Substitutions in a minibinder against a Pseudomonadota transposase

The target is a transposase family protein from Pseudomonadota, possibly a single domain of it.

Target sequence: MTAKVFEAALGIGAPWSVGAVEFDEATEVLTVPVDFKPGTRFKVSGQEELHPVHDTVVKTYRHLNFFQHECYLKVRTPRVKLGDGSVRLVEPDFAGRLSGFTLLFEALVLMLSQQMPFAAVARIVGESAYRCMQVCNR

Starting minibinder: SSNMSELEIEAVALGIVLQFSHAGAPPDPEKVTDAMREAVKRGGSKREIYIAALSAALPDYSEEEIEEIADDLLEILGLN

In silico complex, binder last:
Amino acid sequence: MTAKVFEAALGIGAPWSVGAVEFDEATEVLTVPVDFKPGTRFKVSGQEELHPVHDTVVKTYRHLNFFQHECYLKVRTPRVKLGDGSVRLVEPDFAGRLSGFTLLFEALVLMLSQQMPFAAVARIVGESAYRCMQVCNR
Amino acid sequence: SSNMSELEIEAVALGIVLQFSHAGAPPDPEKVTDAMREAVKRGGSKREIYIAALSAALPDYSEEEIEEIADDLLEILGLN
Repeated sequence: MTAKVFEAALGIGAPWSVGAVEFDEATEVLTVPVDFKPGTRFKVSGQEELHPVHDTVVKTYRHLNFFQHECYLKVRTPRVKLGDGSVRLVEPDFAGRLSGFTLLFEALVLMLSQQMPFAAVARIVGESAYRCMQVCNR
Repeated sequence: SSNMSELEIEAVALGIVLQFSHAGAPPDPEKVTDAMREAVKRGGSKREIYIAALSAALPDYSEEEIEEIADDLLEILGLN
């Protein structure tokens, strides 16, 4: 039930799925693990050819708050080896333009910034005012 | 305690709207915001505020489905 809520909220479908959501009682922060089905083959942007997974790296993205709680996605992100021997990261569809943010988090920051100063945005979302300003400068 | 400021209500409502906007018809931000304001005005618990927001954002879900989602979220968060 809970994993399906986060999958729906993130627009996550095959090959991606959400694992057991983690709540840190000390910080009151949610962490949503995101993984892909073993054996999945991926394509890189601009290509139709599917490649097997070469290795993975864990990338963490700040996502929208679930009500009052800061939420992070912890994504096991595949890298694929291309025919020329290069290794490329497969970016998830929800990755934002700035490192460490989802597209939806960036959209929230942009919309709040139209209504209030960056210092207020920063307090509400729990991010630095400088990072919030960087979102708006794009 | 459920003393949410107007600014917090607007931020949470916008986040919910953005979060569910990819699921077809986007939620109406004013309906979500108004539902949350009414729940806060009633002295609603966090559960009641969450249910009000989710009901407004997900009009095609039954009351039972919304309550299940809200209860699952509260259980994970350790809130009652």

Every structure and binding outcome described here is computed, not measured.

The first variant carries Q19M, in the binder's first helix. The starting design has no reliable pose, so Gln19 has no assignable contacts. The substitution is predicted to be damaging. Met19 also leaves the pose unresolved, so contacts cannot explain the result, and the starting design remains the template, the best design so far.

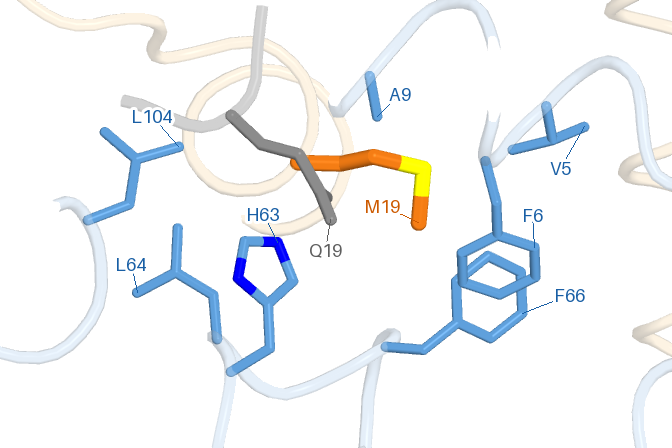
Q19M near target Val5, Ala9 and Phe66, with the old side chain gray, the new one orange and target residues blue. These views use one predicted model apiece and draw its polar contacts as dashes; a bond that most other predictions lack is treated as absent in the text.

L7D+E10R+L14I+Q19M changes four first-helix residues, again with no known contacts. The combination is predicted to be advantageous and becomes the template. A pose emerges: Asp7 rests against target Met116, Arg10 hydrogen-bonds to target Gln115, Ile14 packs against target Leu108, Met111 and Leu112, and Met19 meets target Ala9 and Phe66. Greasy side chains on a greasy surface, with polar ones at the edge, plausibly position the helix, though no single substitution can take the credit.

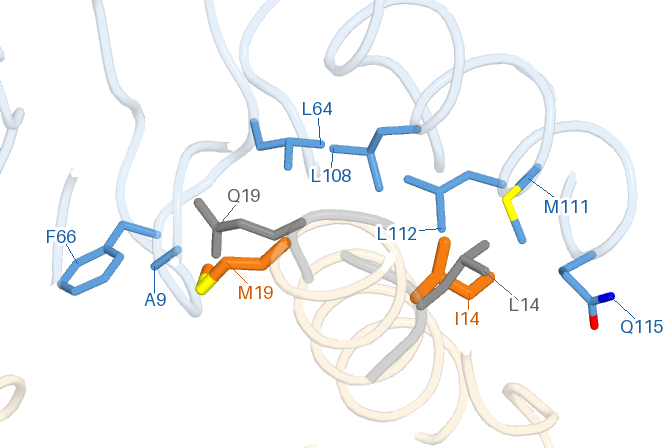
Q19M and L14I with target Ala9, Phe66, Leu108, Met111 and Leu112.

A25P+K31E+T33I alters a loop residue and two second-helix residues, none in steady contact with the target. The result is predicted to be advantageous, and all three are kept. The new residues make no steady contact either, so any benefit is presumably indirect, perhaps through the binder's own fold.

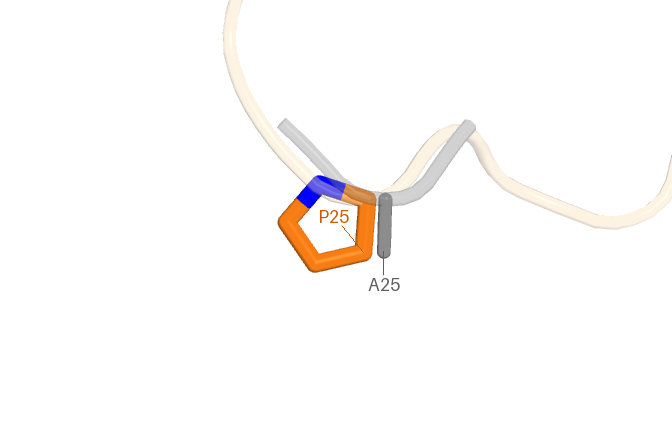
A25P, with no target residue close enough to draw.

In A23L+P29K, loop residue Ala23 has no lasting target contact, while second-helix Pro29 grazes target Met111. Predicted to be advantageous, the pair joins the template. Leu23 reaches target Ala8, and Lys29 brushes target Gln115. Elsewhere, binder Val12 gains target Gln68 and binder Leu54 gains target Phe67, suggesting a closer fit against that target loop.

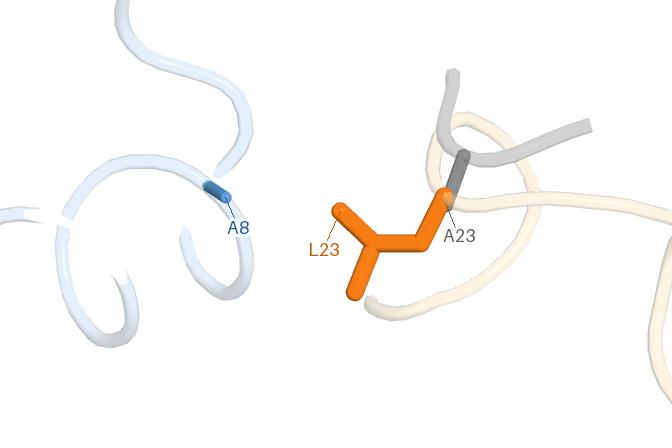
A23L beside target Ala8.

D34R reverses a charge in the second helix, where Asp34 has no steady target partner. This is predicted to be advantageous and is carried forward. Arg34 has no partner either. Binder Ile76 takes over target Leu30 from binder Leu77, and binder Asp72 loses a hydrogen bond to target Thr2, shifts that do not clearly explain the gain.

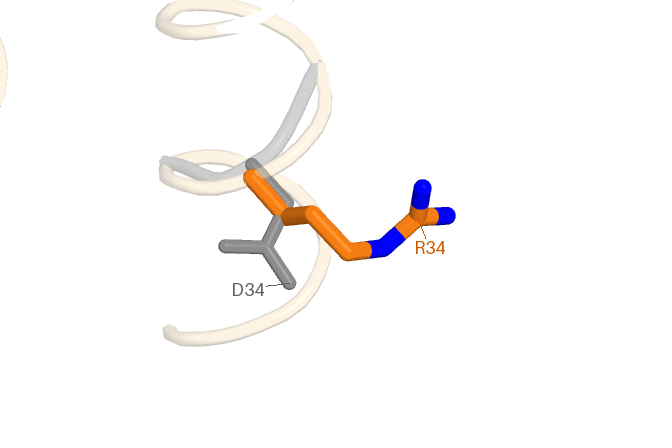
D34R, with no target residue within drawing range.

E8M+R10H replaces first-helix Glu8, which skims target Gln68 and Ile124, and Arg10, which lies against target Gln115. The variant is predicted to be damaging and is dropped. Yet Met8 packs against both of those neighbors, His10 hydrogen-bonds to target Gln115, and target Leu30 passes back from binder Ile76 to Leu77. Removing two charged residues may cost more than the added contacts return.

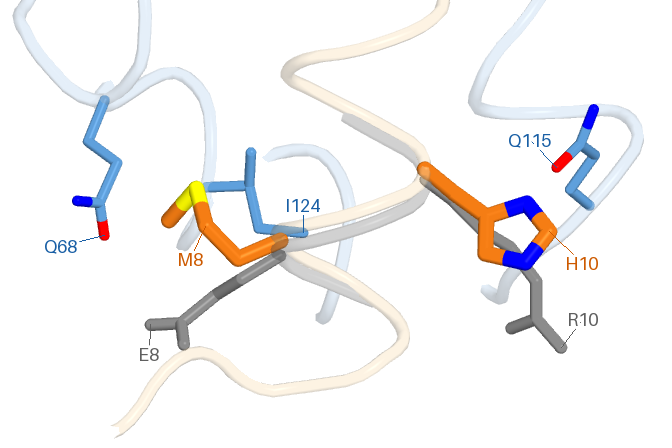
R10H and E8M with target Gln68, Gln115 and Ile124.

D7Y+L18V+L54V involves three contacts. Asp7 touches target Met116, first-helix Leu18 nestles among target Leu64, Ala107, Leu108 and Met111, and third-helix Leu54 meets target Phe67. The set is predicted to be severely damaging, and the template stands. No reliable pose survives. Valine is shorter than leucine and less suited to helices, so it may underfill both sites, though Tyr7 could also be responsible.

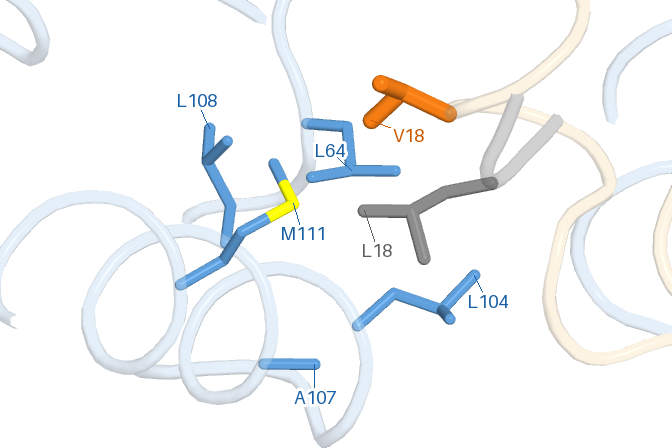
L18V amid target Leu64, Leu104, Ala107, Leu108 and Met111.

E8R reverses the charge of Glu8, with its light touch on target Gln68 and Ile124. It is predicted to be strongly damaging and is discarded. Arg8 packs against target Ile124, but binder Met4 and Tyr50 both lose their packing on target Gln68, and Leu77 again displaces Ile76 at target Leu30. Since the Met8 variant also fell behind, an acidic residue here may help keep the binder seated.

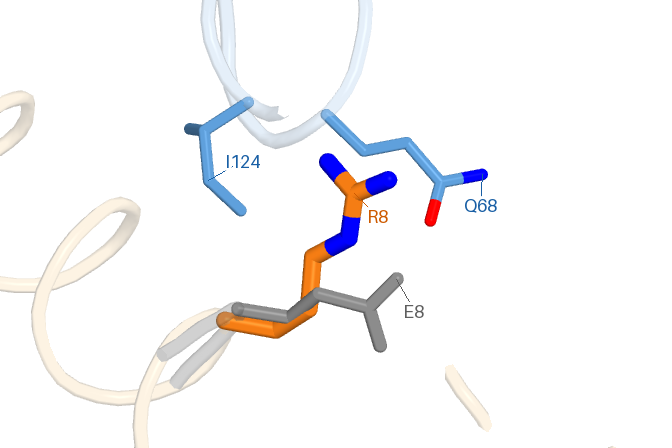
E8R with target Gln68 and Ile124.

E8Q+G15Y+L54M+D72H spans three helices. Besides Glu8's light contacts and Leu54's packing on target Phe67, Gly15 just reaches target Leu64 and Leu108, and fourth-helix Asp72 grazes target Met1 and Thr2. The prediction is that this is highly damaging, so nothing is kept. The pose becomes uncertain. A tyrosine ring may not fit where glycine faces the target, but four simultaneous changes leave the cause open.

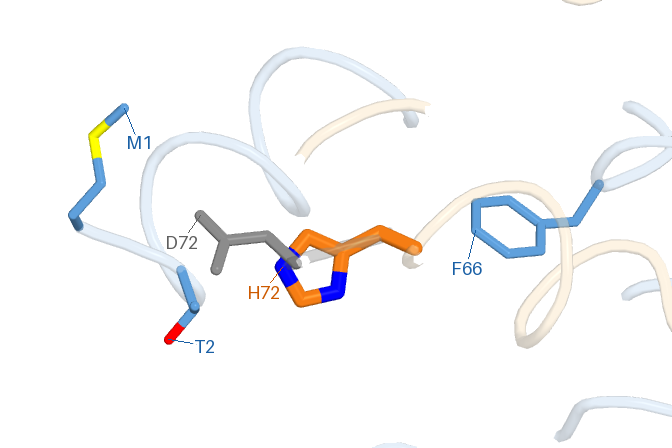
D72H near target Met1, Thr2 and Phe66, with the variant overlaid on the template's pose.

D7E+A11I lengthens Asp7, against target Met116, and enlarges first-helix Ala11, against target Leu112 and Ile124. This pair is predicted to be very damaging and is set aside. No dependable pose remains. Glutamate preserves the charge, which points toward size or shape: branched Ile11, for instance, could push the helix off the target.

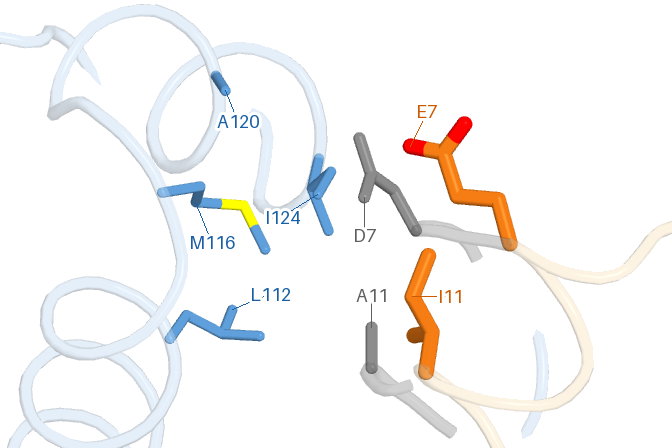
A11I and D7E with target Leu112, Met116, Ala120 and Ile124.

D7K+G15A+H22L+L77F revisits Asp7, at target Met116, and Gly15, near target Leu64 and Leu108. It also replaces loop residue His22, which packs on target Ala8 and hydrogen-bonds to its backbone, and fourth-helix Leu77, which contacts target Phe23, Phe66 and His69. Predicted to be severely damaging, it leaves the template unchanged. The binder has no clear placement. Charge reversal, crowding at position 15 or 77, and leucine's lack of a hydrogen-bonding side chain are all possible causes.

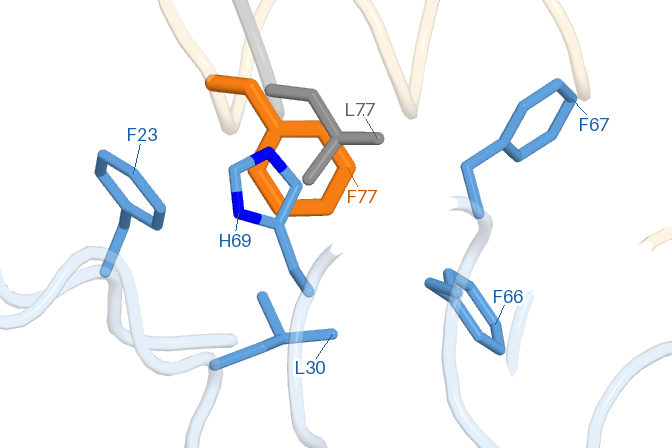
L77F among target Phe23, Leu30, Phe66, Phe67 and His69.

G24P changes a loop glycine with no steady target contact. It is predicted to be advantageous and enters the template. Pro24 makes no steady contact either, but binder Leu77 gains target Phe67, while binder His22 loses its hydrogen bond to target Ala8. Proline probably stiffens the loop, and that hydrogen bond appears dispensable.

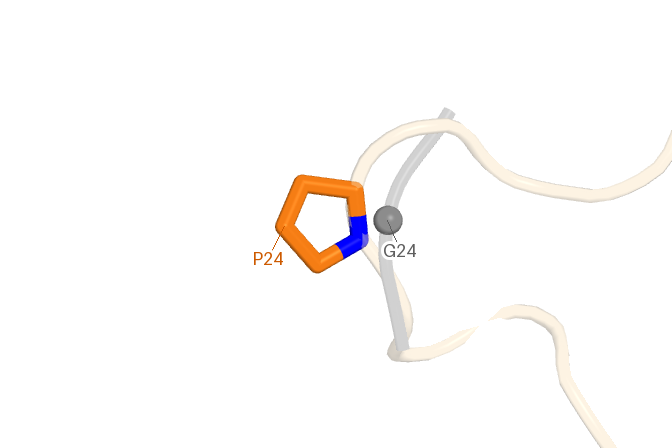
G24P, with no target residue near enough to show.

In E6D+I14S+H22N+D72F, first-helix Glu6 has no regular partner, Ile14 sits on target Leu108, Met111 and Leu112, and His22 touches target Ala8. Asp72 now packs on target Met1 and makes a backbone hydrogen bond to target Thr2. The combination is predicted to be strongly damaging and is not retained. The pose is lost. Small, polar Ser14 is a likely contributor, since it cannot cover the hydrophobic patch, but it is not tested alone.

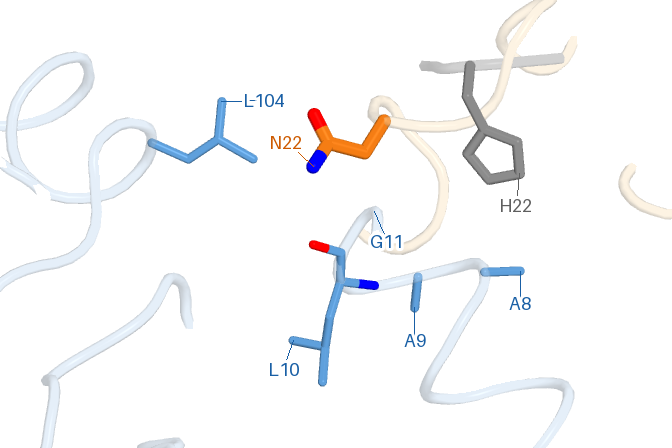
H22N near target Ala8, Ala9, Leu10 and Leu104.

A11P replaces the alanine resting on target Leu112. This substitution is predicted to be highly damaging, and Ala11 stays. Pro11 touches target Leu112 and Ile124, and binder Leu77 picks up target Leu30. However, binder Met4, Asp7 and Met19 lose target Gln68, Met116 and Val5, respectively. Proline likely distorts the helix; together with the Ile11 variant, this suggests a need for a small, helix-friendly residue.

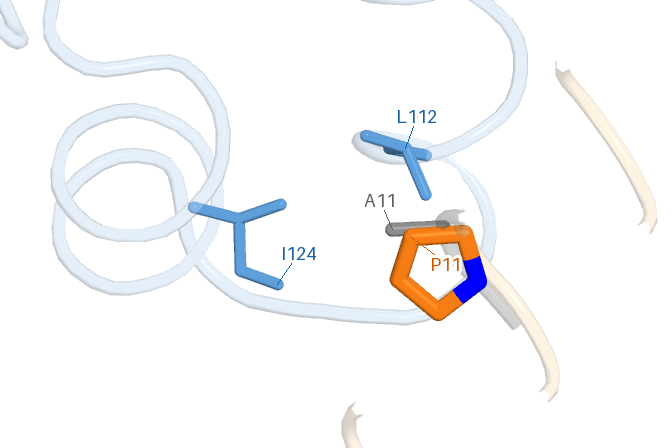
A11P with target Leu112 and Ile124.

D72N neutralizes the aspartate that contacts target Met1 and Thr2. The change is predicted to be damaging, so Asp72 is retained. Asn72 still packs on target Met1, but the backbone hydrogen bond disappears, and binder Leu77 loses target Phe67. The charge may help position the fourth helix, consistent with the setbacks of the His72 and Phe72 variants.

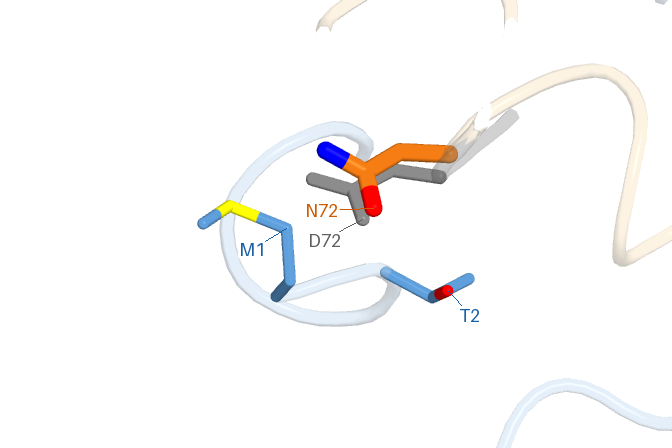
D72N beside target Met1 and Thr2.

K46R swaps a third-helix lysine that only brushes target Gln68. It is predicted to be severely damaging and is rejected. Despite the conserved charge, no reliable pose remains. Arginine's bulkier tip may be hard to accommodate, but so faint a contact does not explain the size of the effect.

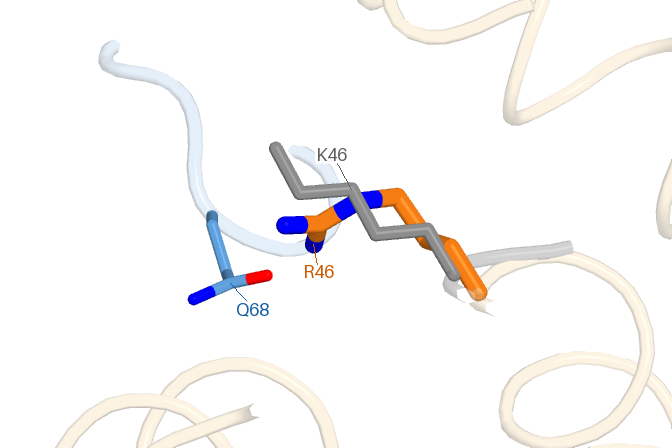
K46R near target Gln68, with the variant overlaid on the template's pose.

The best design is the template carrying L7D+E10R+L14I+Q19M+A23L+G24P+A25P+P29K+K31E+T33I+D34R. It is predicted to be far better than the start, with a confidently modelled interface.

Final sequence: SSNMSEDEIRAVAIGIVLMFSHLPPPPDKEEVIRAMREAVKRGGSKREIYIAALSAALPDYSEEEIEEIADDLLEILGLN

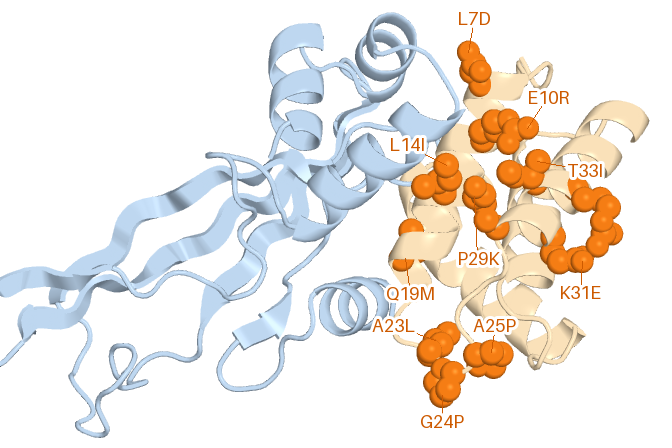
The final complex, with the target pale blue, the binder pale orange and side chains that differ from the start as orange spheres.

The predictions favor a largely hydrophobic first helix. Binder Ile14 and Leu18 cover the target patch around Leu108 and Met111, while Met19 and Phe20 meet target Val5. Small residues appear preferable at binder positions 11 and 15. At the polar edge, the favored design has Asp7 against target Met116, Arg10 hydrogen-bonded to target Gln115, and an acidic Glu8.

The target loop from Phe66 to His69 supplies a second anchor. Its Phe67 gathers binder Val12, Ile16, Tyr50, Leu54, Leu74 and Leu77, and Tyr50 also hydrogen-bonds to target Gln68. Aliphatic binder Leu73 and Ile76 extend the interface to target Thr2, with Ile76 reaching target Phe23 and Leu30.

The predictions also favor proline at binder loop position 24, and keeping Lys46 and Asp72. They argue against proline at position 11 and a positive charge at position 8 and, less certainly because those substitutions came in groups, against shrinking the hydrophobic anchors or enlarging the small residues facing the target.